The target was the bacterial protein known as membrane fusogenic activity, and the binder was an antibody Fv, one heavy and one light variable domain.

The target's sequence: MASVAEFIELRESIEALAGQITLSVKNKAVQDSKDRLEEANRKLETLKSMVASDVQVIVADRLSRQLTGLSAKVETMAAKKPARKTAAKKKEPGATG

The antibody's starting sequence: VH: EVQLVESGGSVVQPGRALRLSCAASGITFSNYFMYWVRQAPGKGLEWLGVIFREGGYTYYADSVKGRFTISRDNSKNTLYLQMNSLRIEDTAVYYCAKFAGTYGSPSYAMDVWGQGTTVTVSS VL: QSVLTQPRSVSGSPGQSVTISCTGTSSDVGYFKYVSWYQQHPGKAPKFMIYDATKRASGVPDRFSGSKSGNTASLIISGLQAEDEADYYCSSGTFPLYWVFGGGTQLTVL

The predicted pose of the binder on its target:
Amino acid sequence: MASVAEFIELRESIEALAGQITLSVKNKAVQDSKDRLEEANRKLETLKSMVASDVQVIVADRLSRQLTGLSAKVETMAAKKPARKTAAKKKEPGATG
Amino acid sequence: EVQLVESGGSVVQPGRALRLSCAASGITFSNYFMYWVRQAPGKGLEWLGVIFREGGYTYYADSVKGRFTISRDNSKNTLYLQMNSLRIEDTAVYYCAKFAGTYGSPSYAMDVWGQGTTVTVSS
Amino acid sequence: QSVLTQPRSVSGSPGQSVTISCTGTSSDVGYFKYVSWYQQHPGKAPKFMIYDATKRASGVPDRFSGSKSGNTASLIISGLQAEDEADYYCSSGTFPLYWVFGGGTQLTVL
Repeated sequence: MASVAEFIELRESIEALAGQITLSVKNKAVQDSKDRLEEANRKLETLKSMVASDVQVIVADRLSRQLTGLSAKVETMAAKKPARKTAAKKKEPGATG
Repeated sequence: EVQLVESGGSVVQPGRALRLSCAASGITFSNYFMYWVRQAPGKGLEWLGVIFREGGYTYYADSVKGRFTISRDNSKNTLYLQMNSLRIEDTAVYYCAKFAGTYGSPSYAMDVWGQGTTVTVSS
Repeated sequence: QSVLTQPRSVSGSPGQSVTISCTGTSSDVGYFKYVSWYQQHPGKAPKFMIYDATKRASGVPDRFSGSKSGNTASLIISGLQAEDEADYYCSSGTFPLYWVFGGGTQLTVL
């Protein structure tokens, strides 16, 4: 049985990935969005296998719903032609894409 | 052997209330999420809601939210469905079902079903 | 939640294979690794057949198999037998809360 600390650490990692996916979709970075979504989904599966309480189930469900919403956005973006690279090279520091 | 047995289905008029029961045996009932599912005559299956292991959390389909209440008594190994403000479209066979997995070893399915109890709402 | 789309009916001859599809939308519940399949004979309760898209429930013959690709899950029944004539439902949900069923597929064995 995984510890509460391990559960929290993984939850936070997934939340960070969700934020990075949100930014990557905004910047029209199709491959980066797909790669981060795949990693987030792998981590979510590990998190679901760690649940040991009703509260942890609710947390896992919340993250699952969030990633499902992002998956829909990534899928919609990926169905379009990629944005031109020059448009994606905006001067924003730390941008993913 | 794990068994679920529903009871309490009857013929009632629109606007009335009815309470269904689901008796569980052959399992540690308190370990499992429990579901209600219904099937109108000649129609498909409709998921209605879930209750968590300790009964503190419930979630409902939009079609019944606010009218139906799921509860459980783990000391009696019994799941309940309180149906208020019944409508003709609530006419169905009502099934209880068990989540297949437990914490840490989830199997995402409804693995054990009762045989159902029939509710008929007519004037 | 989201509606899972199944064909209304499929048919096959004894000994042949049939495939029943189950397609979800990505806008509601687009994560299909948790697809389960249920068999229902007339007047009977649903019977649990497949979980996690591909895994057979205990006691289910190995001629029943499941697969998933993208937003589509499939139930494959090989070596079709007369007793396989039934309605088949897929189901999917977000762990373990909101579940939806497909509309059901009537399998006829000719």

Residues were numbered sequentially along each chain, not by an antibody scheme. Every structure and every change in binding described here was computed by a model, not measured.

The site lay on two helical stretches and the short loop between them. It mixed greasy residues (V51, V57, I58, A60) with acids (E45, D54, D61) and bases (K48, R65). In the starting model, heavy F33, F52, Y57 and Y103 covered the loop and the start of the second helix around D54, while the light chain reached E45, K48, D61 and R65. This antibody was the first baseline.

The first candidate carried heavy Y103R + light K33Y + light Y98N. In CDR-H3, Y103 packed along V51 to D54 and V57 and hydrogen-bonded to D54. In CDR-L1, K33 paired its charge with E45, and in CDR-L3, Y98 lay against R65. Heavy Y103R + light K33Y + light Y98N was predicted to weaken binding to the target severely, so the baseline stood. The model settled on no reliable placement for the new side chains. One likely factor is that tyrosine at light 33 cannot replace lysine's charge pairing with E45.

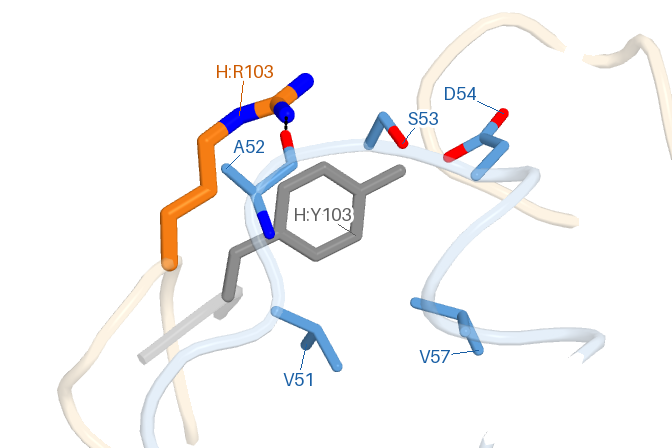
Heavy Y103R in close-up, with the old side chain gray, the new one orange and target residues V51, A52, S53, D54 and V57 blue. Throughout, dashed lines are the polar contacts of just the one model drawn; only those that persist from model to model count as bonds in the text.

The next candidate combined heavy F52R + heavy Y103R + light Y34D. F52, in CDR-H2, packed on D54, V57 and I58; Y103 held the contacts just described; light Y34 packed on E45 and hydrogen-bonded to E45 and K48. Predicted binding after heavy F52R + heavy Y103R + light Y34D was far weaker, and the baseline was kept. Again the interface could not be placed with confidence. Aspartate at light 34 would probably be repelled by E45, though the mutations were not separated.

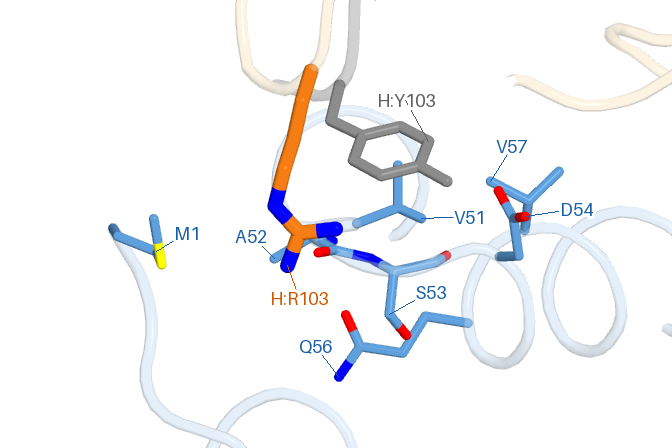
Heavy Y103R laid onto the earlier design's pose, near target residues V51, A52, S53, D54 and V57.

Three CDR-L3 positions then changed together: light T94D + F95L + Y98W. T94 hydrogen-bonded to D61, F95 packed on K48, V51, V57 and A60, and Y98 sat on R65. The predicted outcome of light T94D + F95L + Y98W was a clear gain in binding to the target, and this candidate became the baseline. D94 formed a salt bridge with K48 and a hydrogen bond to S64, despite lying near the like-charged D61. L95 packed on K48, A60 and D61, and W98 hydrogen-bonded to D61. Elsewhere, heavy G104 lost its backbone bond to V51. The new charge pair with K48 may have helped, but the credit belongs to the set.

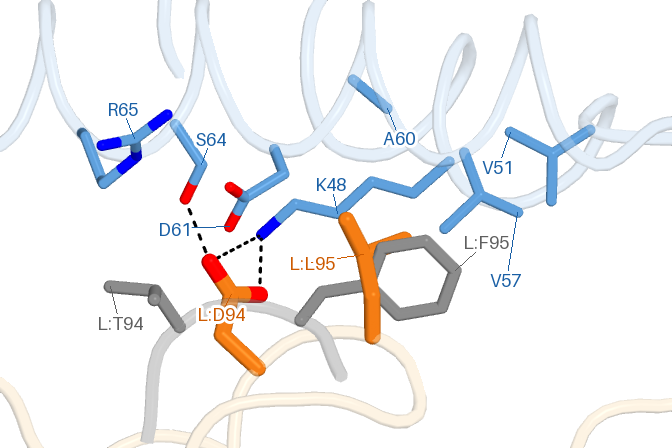
Light T94D and F95L, with target residues K48, V51, V57, A60, D61, S64 and R65.

Heavy F52D + heavy Y59K + light V29Y came next. F52 still packed on D54, V57 and I58; Y59, also in CDR-H2, only grazed I58 and D61; V29, in CDR-L1, had no steady contact. All told, the heavy F52D + heavy Y59K + light V29Y variant was expected to bind the target far more weakly, leaving the baseline in place. No dependable new contacts emerged. An acid at heavy 52 would likely be repelled by D54 and suit V57 and I58 poorly.

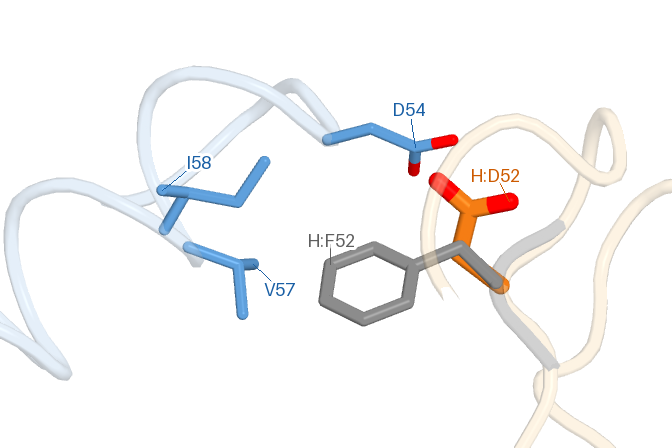
Heavy F52D laid onto the earlier design's pose, with target residues D54, V57 and I58.

The following candidate carried heavy R53K + heavy Y103K + light L95F. R53 brushed D54 lightly. Y103 packed on V51, A52, S53 and V57 and hydrogen-bonded to S53 and D54, while light L95 packed on K48, A60 and D61. Heavy R53K + heavy Y103K + light L95F was predicted to weaken binding to the target greatly, and the baseline did not change. With no trustworthy pose, contacts cannot settle the cause; lysine at 103 does lack the tyrosine's aromatic ring.

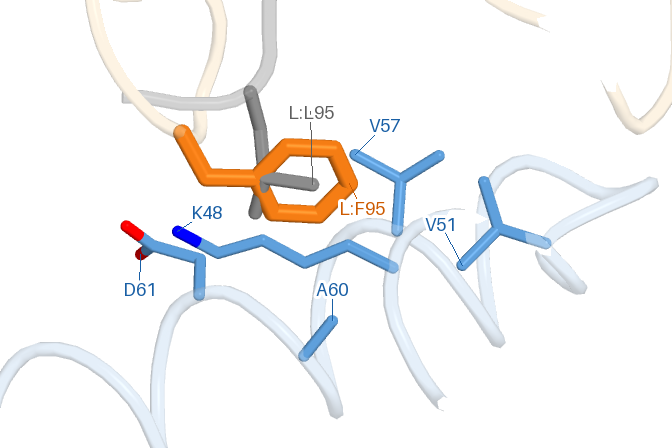
Light L95F, with target residues K48, V51, V57, A60 and D61.

Lysine at heavy 103 was tried again, now in heavy Y103K + light G30L + light K33W. Y103 had its packing and hydrogen bonds around the loop, G30 made no steady contact, and K33 held its salt bridge with E45. Predicted binding after heavy Y103K + light G30L + light K33W was much weaker, so the baseline remained. The model was again unsure of the arrangement. Tryptophan at light 33 is uncharged and could not keep the salt bridge with E45, which may be part of the loss.

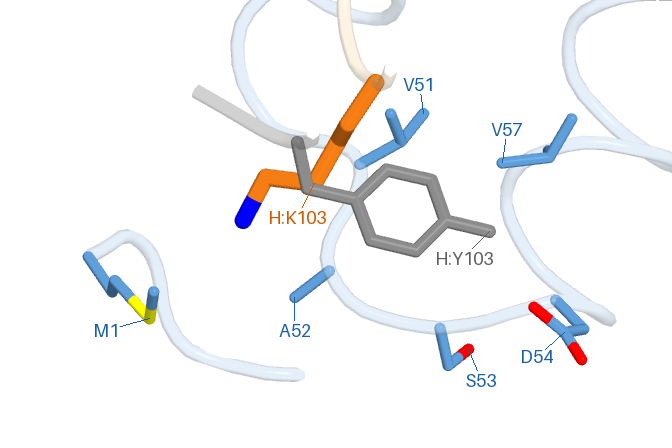
Heavy Y103K, near target residues V51, A52, S53, D54 and V57.

Next was heavy F33Y + light D94L + light L95R. F33, in CDR-H1, packed on V57; D94 bridged to K48 and hydrogen-bonded to S64; L95 packed on K48, A60 and D61. The predicted outcome of heavy F33Y + light D94L + light L95R was a large loss of binding to the target, and the baseline held. The replacements had no well-defined positions. Leucine at 94 cannot pair with K48, a plausible contributor.

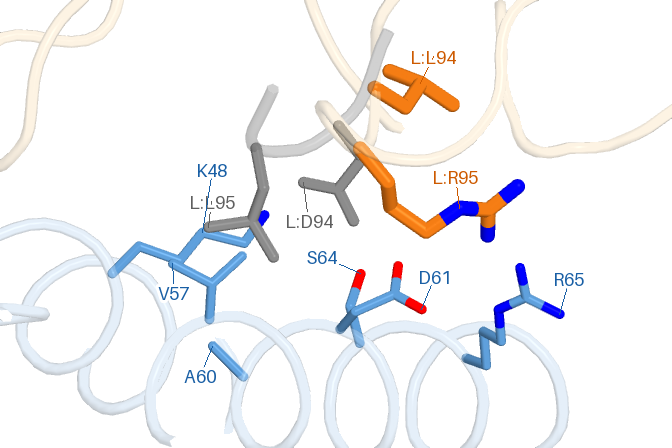
Light D94L and L95R, with target residues K48, V57, A60, D61, S64 and R65.

Heavy M110L + light L95F + light W99L mixed one contact residue with two that touched nothing steadily. L95 packed on K48, A60 and D61; heavy M110 and light W99 had no lasting target contact. All told, the heavy M110L + light L95F + light W99L variant was predicted to bind the target more weakly, by a plain margin, and was not carried forward. F95 only skimmed V57 and D61, and light W98 lost its hydrogen bond to D61. The thinner light-chain contact fits the loss, without showing which mutation caused it.

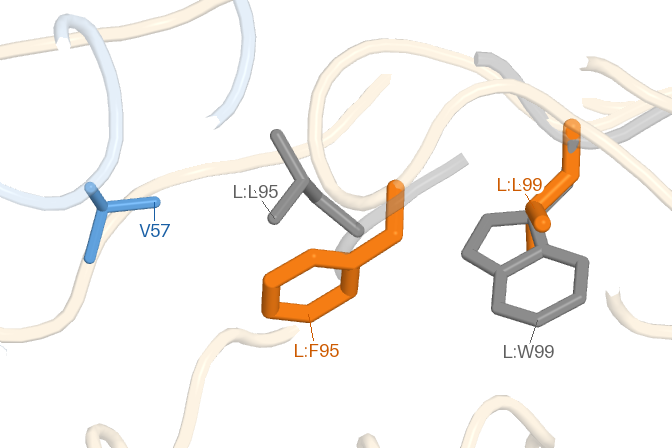
Light L95F and W99L, with the old binder laid onto the new pose and target residue V57 drawn.

Heavy F52V + heavy Y59I + light K33D touched both chains. F52 packed on D54, V57 and I58, Y59 grazed I58 and D61, and K33 paired with E45. Heavy F52V + heavy Y59I + light K33D was predicted to leave binding to the target about unchanged, so the baseline stayed. The pose shifted: V52 kept only D54, I59 lay near D61, and D33 touched nothing steadily. Heavy R53 gained a backbone hydrogen bond to D54, and heavy Y57 one to D61. These new polar contacts may have offset the lost ones.

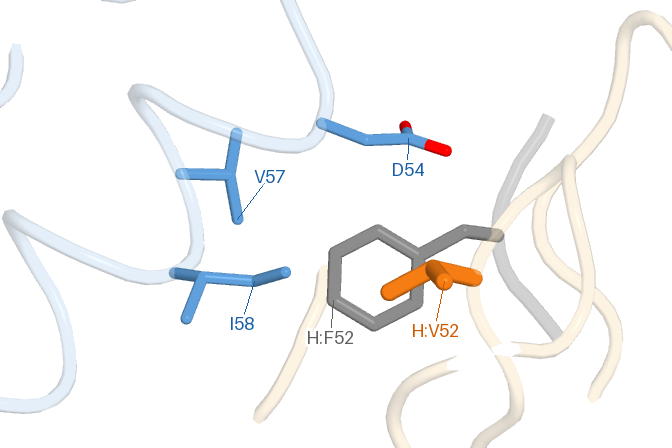
Heavy F52V, with target residues D54, V57 and I58.

Then came heavy F52L + heavy F99G + light W99Q. F52 had its usual packing on D54, V57 and I58, while heavy F99 and light W99 made no steady contact. Predicted binding after heavy F52L + heavy F99G + light W99Q was clearly stronger, and this candidate became the baseline. L52 packed on the same residues, as a nonpolar side chain can; G99 and Q99 still touched nothing. Heavy R53 gained a backbone hydrogen bond to D54, and heavy E54 packed on D54 despite their like charges. These contacts do not fully explain the gain.

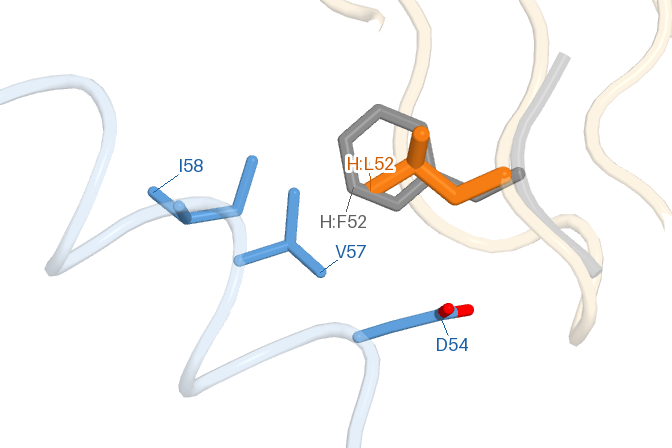
Heavy F52L, with target residues D54, V57 and I58.

Heavy R53Y + light D94M + light L95I followed. R53 held D54 through its backbone, D94 bridged to K48 and hydrogen-bonded to S64, and L95 packed on A60 and D61. The predicted outcome of heavy R53Y + light D94M + light L95I was a severe loss of binding to the target; the baseline was retained. Y53 kept the backbone bond and added packing on V57, but M94 made no steady contact and I95 merely brushed R65. Heavy Y103 also lost its hydrogen bonds to D54. Uncharged methionine could not replace the salt bridge with K48, which probably mattered.

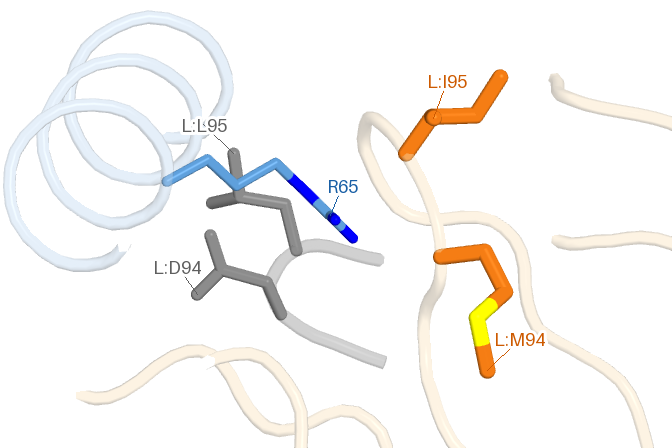
Light D94M and L95I, with the old binder laid onto the new pose and target residue R65 drawn.

Heavy L52N + E54Y + Y103K altered only the heavy chain. L52 packed on D54, V57 and I58; E54 made a backbone hydrogen bond to D54 and packed on it; Y103 packed on V51 to D54 and V57 and hydrogen-bonded to D54. All told, the heavy L52N + E54Y + Y103K variant was expected to bind the target far more weakly, and the baseline was unchanged. Its contacts could not be modelled reliably. Polar asparagine is likely a poor match for V57 and I58.

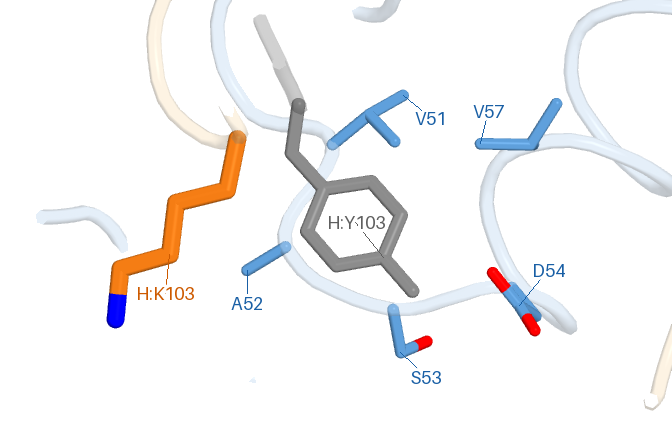
Heavy Y103K laid onto the earlier design's pose, with target residues V51, A52, S53, D54 and V57.

Heavy Y57I + light L95G + light P96A trimmed side chains. Y57 packed on D54, V55 and I58, L95 on A60 and D61, and P96 on V57. Heavy Y57I + light L95G + light P96A was predicted to weaken binding to the target drastically, so the baseline stood. I57 kept D54 and I58, G95 only skimmed D61, S64 and R65, and A96 exchanged its packing for a backbone hydrogen bond to D61. Glycine has no side chain with which to fill L95's place, a probable part of the loss.

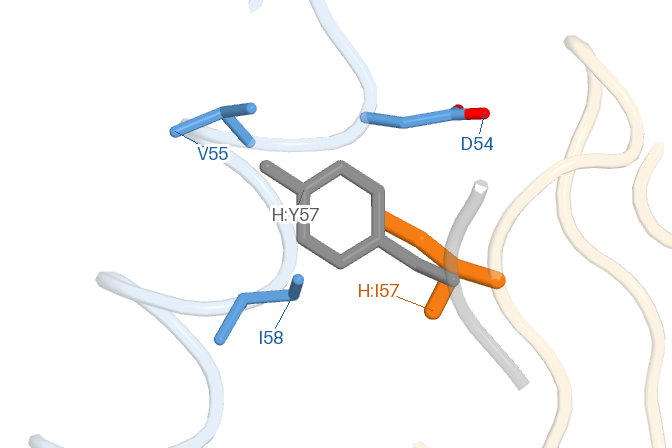
Heavy Y57I, with target residues D54, V55 and I58.

Heavy L52F + light D94N + light L95F brought phenylalanine back at two positions. L52 packed on D54, V57 and I58, D94 bridged to K48 and hydrogen-bonded to S64, and L95 packed on A60 and D61. Predicted binding after heavy L52F + light D94N + light L95F was far weaker, and the baseline was kept. F52 covered the same residues, and F95 packed on K48, V51 and A60, yet N94 only grazed D61, S64 and R65. Neutral asparagine could not form the charge pair with K48, a likely factor.

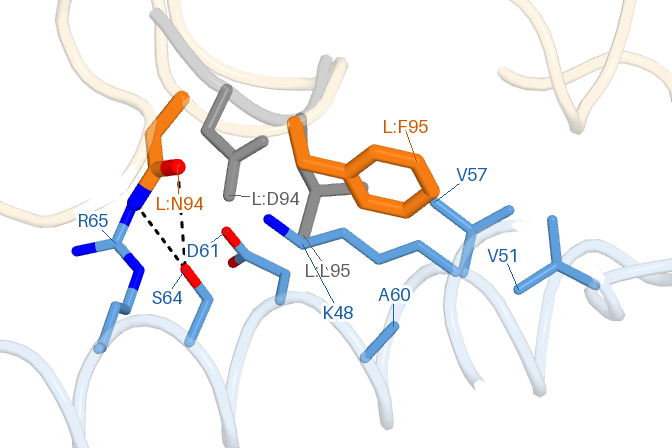
Light D94N and L95F, with target residues K48, V51, V57, A60, D61, S64 and R65.

Heavy Y103L + heavy S107G + light L97H reopened the central CDR-H3 position. Y103 packed on V51 to D54 and V57 and hydrogen-bonded to D54; S107 made no steady contact; L97 packed on V57, I58 and D61. The predicted outcome of heavy Y103L + heavy S107G + light L97H was a clear gain in binding to the target, making it the baseline. L103 kept A52, S53 and V57 but gave up the hydrogen bonds, while G107 and H97 had no steady contact. The pose shifted, heavy R53 formed a salt bridge with D54, and Y57 hydrogen-bonded to D61. The new charge pair may have compensated for what Y103 lost.

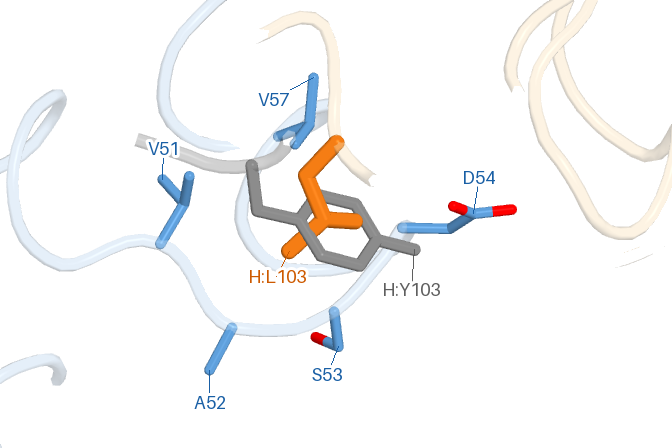
Heavy Y103L, with target residues V51, A52, S53, D54 and V57.

Heavy L103K + light Y31G + light P96L came after it. L103 packed on A52, S53 and V57, light Y31 on E45, and P96 on S64 and R65, with a backbone hydrogen bond to R65. All told, the heavy L103K + light Y31G + light P96L variant was predicted to bind the target far more weakly, and the baseline did not move. K103 and G31 made no steady contact, while L96 shifted to V57 and D61. Charged lysine probably suited the greasy patch near V57 less well than leucine had.

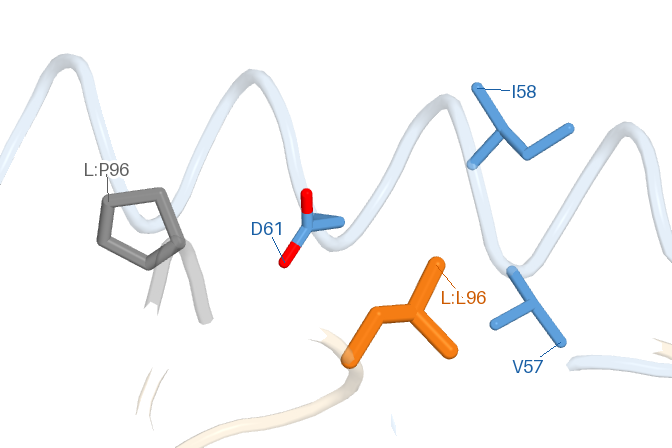
Light P96L, with the old binder laid onto the new pose and target residues V57, I58 and D61 drawn.

The overall best was therefore the candidate with heavy Y103L + heavy S107G + light L97H, built on the two earlier gains. It was predicted to bind far more strongly than the starting antibody, with a confidently modelled interface.

The best design's sequence: VH: EVQLVESGGSVVQPGRALRLSCAASGITFSNYFMYWVRQAPGKGLEWLGVILREGGYTYYADSVKGRFTISRDNSKNTLYLQMNSLRIEDTAVYYCAKGAGTLGSPGYAMDVWGQGTTVTVSS VL: QSVLTQPRSVSGSPGQSVTISCTGTSSDVGYFKYVSWYQQHPGKAPKFMIYDATKRASGVPDRFSGSKSGNTASLIISGLQAEDEADYYCSSGDLPHWQVFGGGTQLTVL

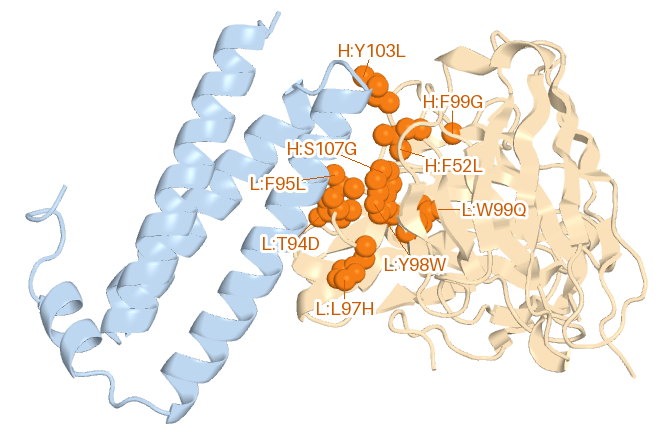
The whole final complex, with the target pale blue, the binder pale orange and the side chains that differ from the start shown as orange spheres.

What, then, did this target want from a binder? The predictions favored a nonpolar contact at heavy 52 facing V57 and I58. Phenylalanine and leucine both packed there, and valine came in a candidate that roughly held even, while arginine, aspartate and asparagine appeared only in large losses. Heavy 103 favored tyrosine or, in the best design, leucine; every candidate with lysine or arginine there fell far behind. Heavy R53 was worth keeping for its charge pairing with D54, and heavy F33 and Y57 for their contacts with V57, I58 and D61.

On the light chain, the predictions favored aspartate at 94, facing K48; leucine, methionine and asparagine there all came with large losses. Leucine at 95 suited A60 and D61, whereas replacing it with phenylalanine, isoleucine, glycine or arginine always accompanied a loss. Y31 against E45 and P96 beside S64 and R65 also merited keeping. The charge pair between light K33 and E45 looked less essential, since one candidate without it held even. Because mutations came in sets, these remain leanings, not isolated effects. The advice is to keep the heavy-chain center nonpolar, match charges at K48 and D54, and avoid putting lysine or arginine at heavy 103.